# Fitting a minibinder to a MarR family regulator

How can one small protein suit a surface where oily side chains lie among amides and charges? This mostly helical site, on a MarR family transcriptional regulator from Bacillales, poses that problem. Covering its nonpolar groups can stabilize a complex, but polar groups covered along with them need partners to replace the water they lose.

Target sequence: MLSEYRRIFNEINELFNENNMIYNQGAKKLDEYNLTVQQENMLLYIMGHQGVTVNEIAAKFSITKSAVSQVLAKLEERKLILRKNNPKDRRESFISLGEEGKKYADMIDEADEAFVRKYLSRIEIEDLKQVLQTMKKINGVIKESKELR

Starting binder, 71 residues: MFFLFIRFYHHFKKDYGDNPSYEQLEKTVRDAFGNGEDIQEQLEEAREELKRDGKLVYFFVLLEFTLLIKS

Predicted structure:
């Protein structure tokens, strides 16, 4: 019984990894920026939270403001982000996407659209909905377990 | 699809392949997702799994769901 669950789980993981590799081939232009995982993830956070402050980033990642500032300096060098001073508090800066950051966001949108158009559009929508429902069920079980300890 | 995790997995496999040390795993996970309590819990479980099994079986799936729940 548990061995069948383990077999199914392993097969799902193998297929997931294969699909992720294919997705990343379509997103290969992103790799040309040569960002570290830390730089990329901080950029992605800023992309979703335009106008975020250094303090808010530090809180999100649970790192020092100095560590955040070092990563932001690298991103700013490459025009991936912009800083603007808070007119009410000159020690505070608001962080947003720079010119290259907007191109990065466009490349993500293009990769997503291409993946959907090339592969997912060939799957019946009801099958995709079933995958979604199953993932929601699994997520629900995990969340329940963490809430109850 | 949760893009953040897909890119993390891509970076991790490029740098370390299938056999990372715990120190490599910890650094990469903390660099990517920070030092929050949920991340610390996942890293401790990964450390115990590596000690027990010599490889990670459940860590990446559980990390993905932890990130998904928090987003």

Structures and outcomes alike come from computer prediction, and none is confirmed by experiment. Each trial makes one or two swaps in the parent, meaning the best design so far, and is judged against it.

## Helices 1 and 2

Problem: Is R7Y predicted to impair binding to the target?

Solution: Yes, severely. The binder's R7, in helix 1, forms salt bridges with target D31 and E40, hydrogen-bonds to target N24 and rests against target L30. Neutral tyrosine cannot replace that charge pairing, which probably explains the loss, although the variant yields no reliable pose to inspect. R7 stays.

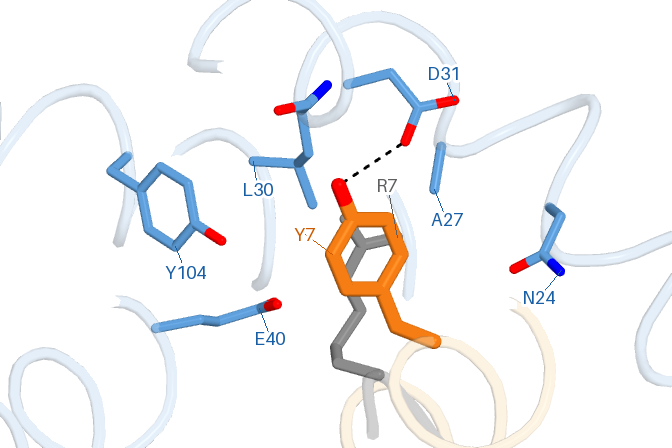
R7Y near target N24, L30, D31 and E40, with the old side chain gray, the new one orange and target residues blue. Dashes in these pictures mark polar contacts in a single prediction; the text goes by what most predictions agree on, which may be fewer bonds.

Problem: Is the F8V variant modelled as worse at binding than the parent?

Solution: No, it's better, and it becomes the parent. In helix 1, F8 lies against target V37, whereas valine only grazes target V37 and N41. Elsewhere, binder D53 gains a salt bridge with target R6. The smaller side chain may let the helix settle more comfortably.

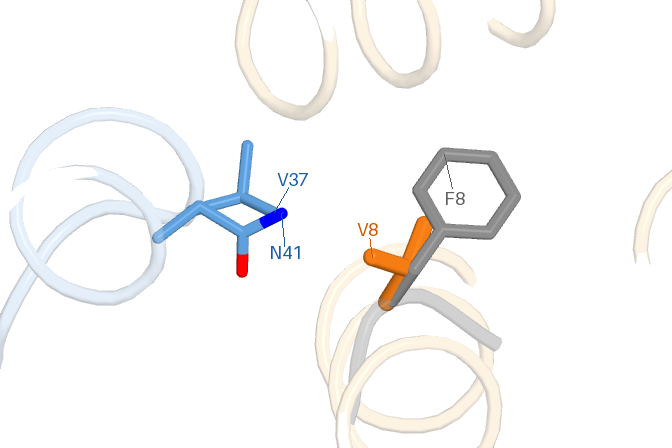
F8V beside target V37 and N41.

Problem: Comment on whether F33M favours or disfavours predicted binding.

Solution: It disfavours binding, so F33 stays. This helix 2 ring brushes target N41 and F61, while methionine brushes only the latter, and binder F2 gains contact with target M135. Such light contacts do not readily explain the decline.

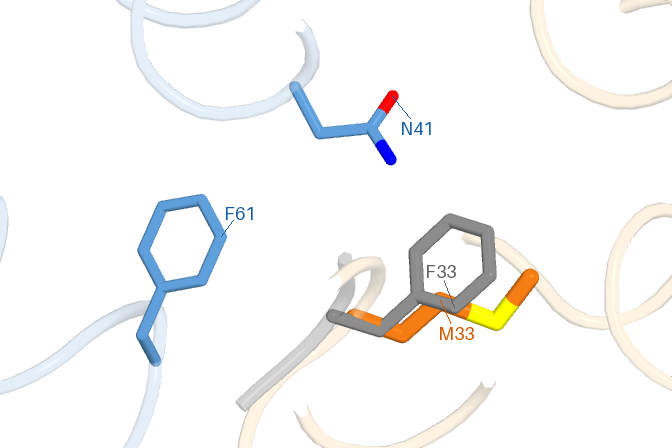
F33M beside target N41 and F61.

Problem: If you tried F3Y, what outcome for binding would you anticipate?

Solution: A decline is predicted, and the swap is dropped. F3, in helix 1, nestles among target Y23, L30, L44 and I108, but tyrosine keeps only L44 and I108. Its added hydroxyl may fit poorly in this largely nonpolar pocket and displace the ring.

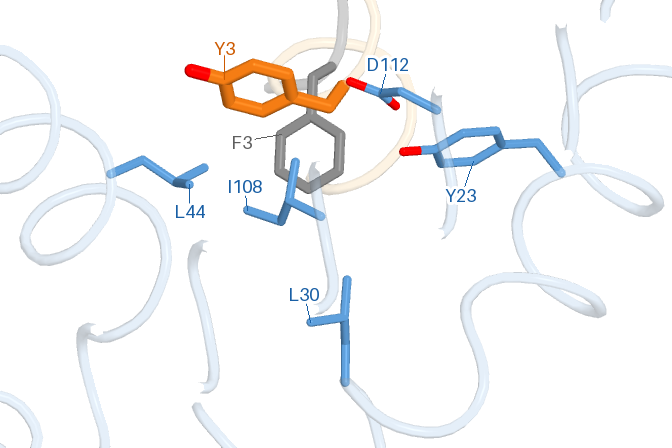
F3Y among target Y23, L30, L44, I108 and D112.

Problem: Is predicted binding enhanced by F33I?

Solution: No, it is diminished, and the parent stands. Isoleucine skims target K60 and F61 instead of N41 and F61. Binder D31 gains contact with target V37, while binder L4 loses target L44. A branched side chain in place of the ring may alter how the helices sit.

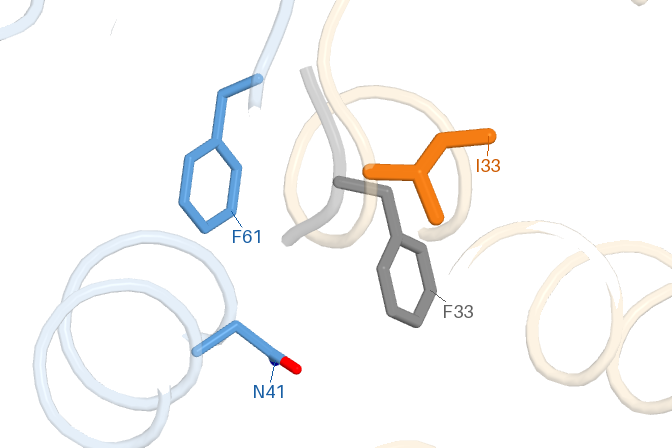
F33I beside target N41 and F61.

## Around target F61 and V37

Problem: Does I69F impair binding in the prediction?

Solution: No, it improves binding and is carried forward. In the parent, I69 of helix 4 has no stable target contact. Phenylalanine lies against target K60 and F61 and makes a backbone hydrogen bond to K60, plausibly giving this helix an anchor. Elsewhere, binder L4 trades target L44 for N41, and binder A32 meets target V37. Target R6 loses its salt bridge with binder D53 and now sits near the like-charged binder K55.

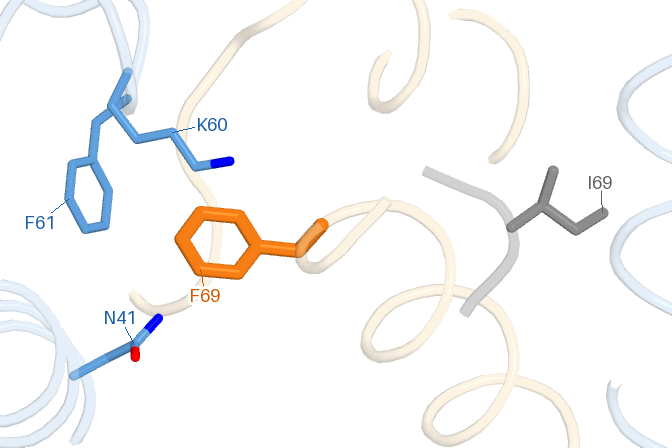
I69F near target N41, K60 and F61, with the old binder laid onto the new pose.

Problem: Is the T28Y variant expected to bind worse than the parent?

Solution: Yes, worse, so T28 remains. Threonine in helix 2 hardly reaches target V37. Tyrosine presses against it, but binder V8 loses its own contact there. The ring may crowd out a useful neighbour, a cost that a new contact between binder F69 and target N41 apparently does not repay.

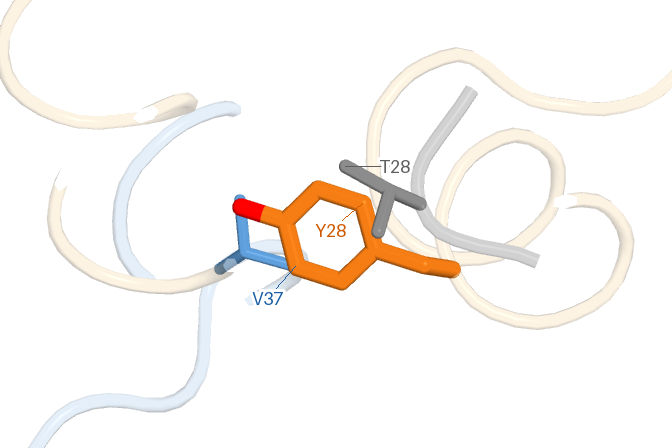
T28Y beside target V37.

Problem: Comment on whether G34I favours or disfavours modelled binding.

Solution: It strongly disfavours binding and is discarded. The loop glycine grazes target F61, and isoleucine adds only glancing contacts with target K60 and S62. Despite some gains elsewhere, target K146 loses its hydrogen bond with binder Q42 and its salt bridge with binder E45. Glycine allows backbone angles that isoleucine resists, so the loop may need it to turn.

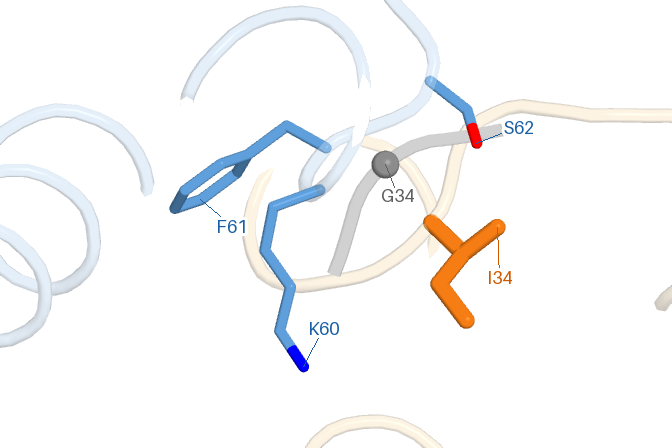
G34I near target K60, F61 and S62.

## The faces of helices 1 and 2

Problem: What would you anticipate for binding if you tried F3H?

Solution: Essentially no change is predicted, and F3 is kept. Histidine gives up target Y23 and L30, retains L44 and I108, and hydrogen-bonds to target D112. Among other shifts, binder Y9 gains a hydrogen bond to target N17. Tyrosine at position 3 loses the same pocket contacts without bonding to D112, so the new polar contacts may be what compensates here.

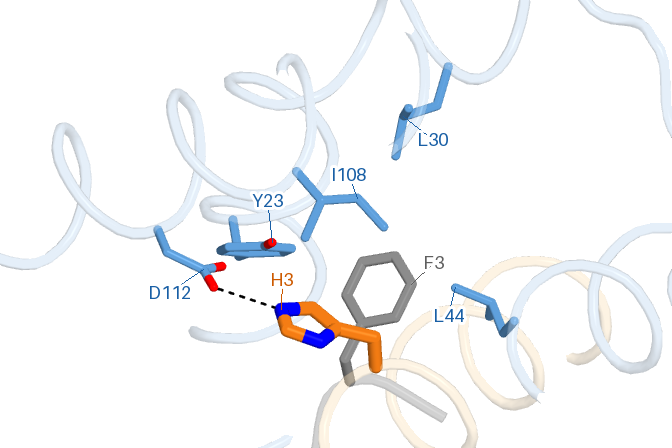
F3H among target Y23, L30, L44, I108 and D112.

Problem: Is computed binding enhanced in the F2S/V8W variant?

Solution: No, it is greatly diminished, and neither helix 1 swap is kept. Serine loses the faint contact of F2 with target N20, while tryptophan, like valine, sits against target V37. The pose shifts, and binder Q42 and E45 lose their links to target K146. Excess bulk at position 8 would agree with the F8V result, but the two swaps cannot be separated.

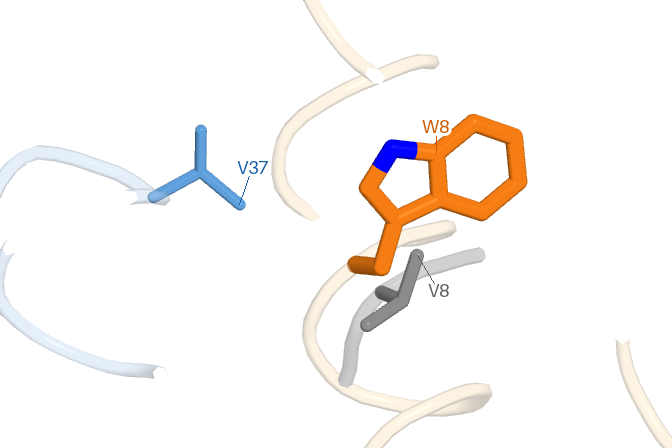
V8W beside target V37.

Problem: Is I6T/D31H expected to impair binding?

Solution: Yes, binding is impaired, and the parent is unchanged. In helix 1, threonine retains the contacts of I6 with target N20 and Y23 and adds a hydrogen bond to N20. In helix 2, binder D31 brushes target V37 and Q38, whereas histidine settles against Q38. These apparent gains do not explain the decline, and neither swap can be blamed alone.

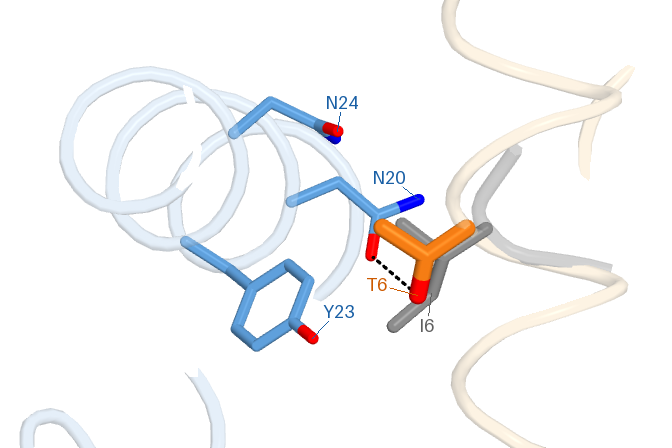
I6T near target N20, Y23 and N24.

Problem: Is the F33Y variant worse at binding than the parent?

Solution: No, they're predicted to be comparable, and F33 stays. Both rings lightly touch target N41 and F61, though binder A32 loses target V37. Since methionine and isoleucine both fare worse, an aromatic ring seems to matter here, perhaps by supporting the binder's own fold.

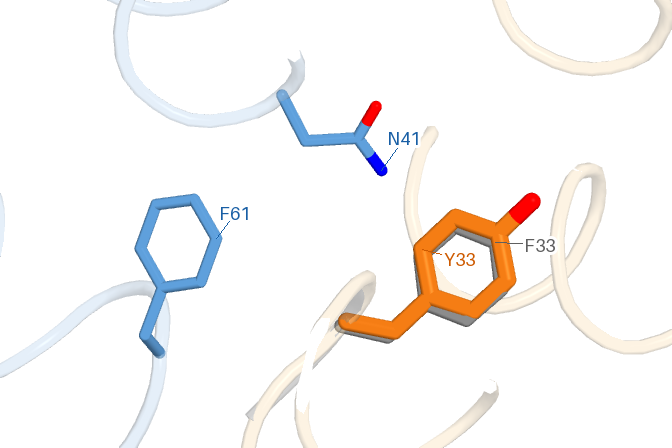
F33Y beside target N41 and F61.

## Helix 4 and the two ends of the chain

Problem: Comment on whether L63Y favours or disfavours computed binding.

Solution: It favours binding and joins the parent. L63, in helix 4, makes no lasting target contact, while tyrosine hydrogen-bonds to target N139. Its greater reach and polar tip probably let it engage an amide with which leucine's side chain cannot bond.

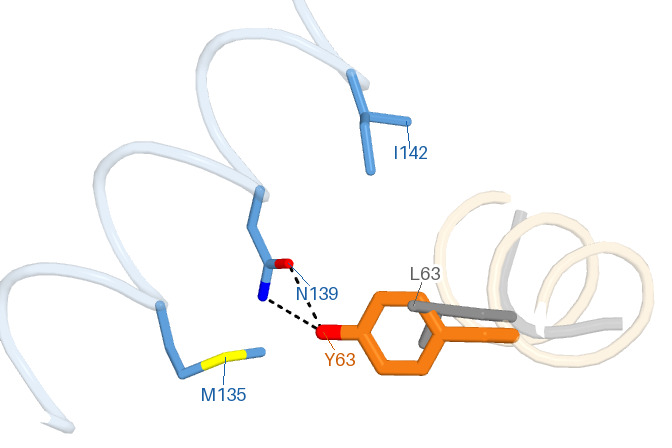
L63Y near target M135, N139 and I142.

Problem: If you tried L4H, how would you expect binding to respond?

Solution: The prediction is essentially unchanged, so the swap is not adopted. L4, in helix 1, rests on target N41. Histidine hydrogen-bonds to that residue and contacts target L44, while binder A32 loses target V37. The new bond may only repay the cost of removing water from the polar ring.

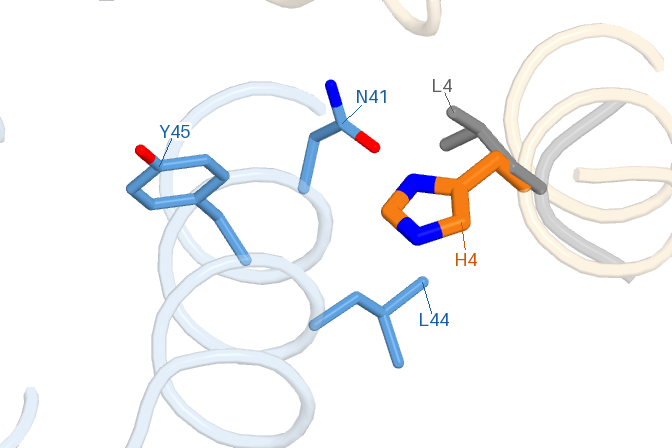
L4H near target N41, L44 and Y45.

Problem: Is predicted binding enhanced by L4P/K70Y?

Solution: Yes, enhanced, and both swaps are carried forward. Position 4 moves from target N41 to L44, and proline is often tolerated this early in a helix. In helix 4, K70 has no consistent target partner, but tyrosine lies against target N41 and Y45 and hydrogen-bonds to the backbone and side chain of N41. Binder Y9, V57 and E64 also gain contact with target N17, N13 and I142, respectively, while binder A32 loses target V37. Proline may make room for tyrosine, but the credit belongs to the pair.

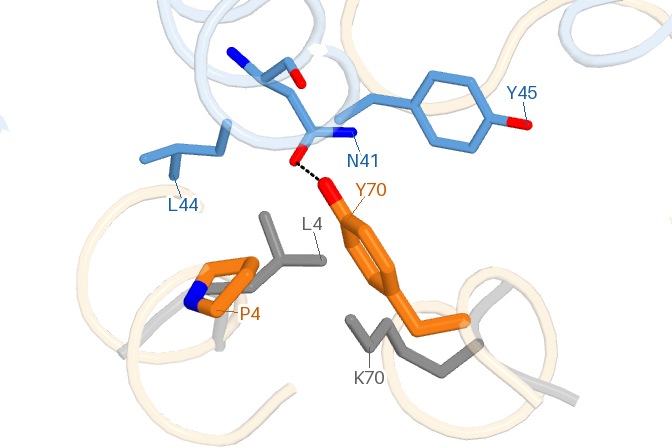
L4P/K70Y near target N41, L44 and Y45.

Problem: Does S71E impair modelled binding?

Solution: No; binding is left intact, and S71 is retained. Serine and glutamate both merely skim target K143. The opposite charges form no salt bridge, perhaps because the chain's end is mobile and exposed to water.

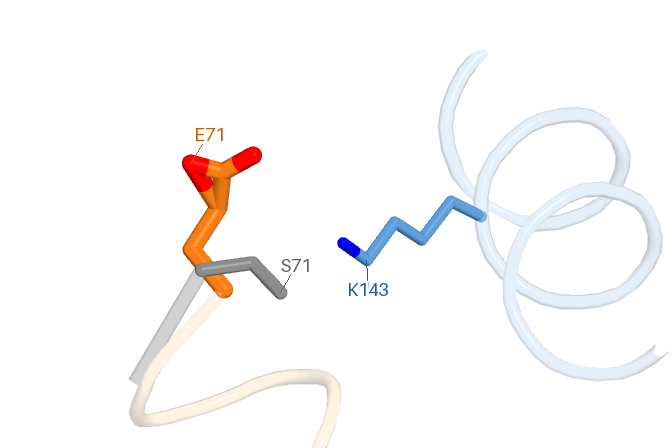
S71E beside target K143.

## The whole interface

The best design overall is L4P/F8V/L63Y/I69F/K70Y. It ranks far above the start, and its interface is predicted with confidence.

Its sequence: MFFPFIRVYHHFKKDYGDNPSYEQLEKTVRDAFGNGEDIQEQLEEAREELKRDGKLVYFFVLYEFTLLFYS

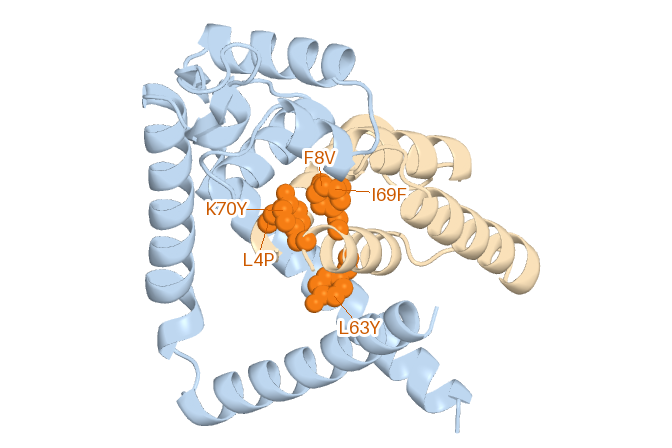
The final complex, with the target pale blue, the binder pale orange and side chains that differ from the start as orange spheres.

In binder helix 1, the predictions favour arginine at position 7, paired with target D31 and E40. Binder Y9, H10 and H11 add hydrogen bonds around it, though no trial tests them. Position 3 suits phenylalanine in the nonpolar pocket, or histidine with a polar partner, and position 8 suits a compact valine against target V37.

In binder helix 4, they favour aromatic side chains that reach the target: Y63 at target N139, F69 at target K60 and F61, and Y70, together with P4 in helix 1, at target N41 and Y45. Between these helices, they favour an aromatic ring at position 33 and glycine at 34, although both make little target contact.

The predictions argue against tyrosine at binder positions 3, 7 or 28, isoleucine at 34, and probably any large ring at 8. An added contact is not enough by itself: it seems to help only when the side chain also fits its neighbours and the binder's fold.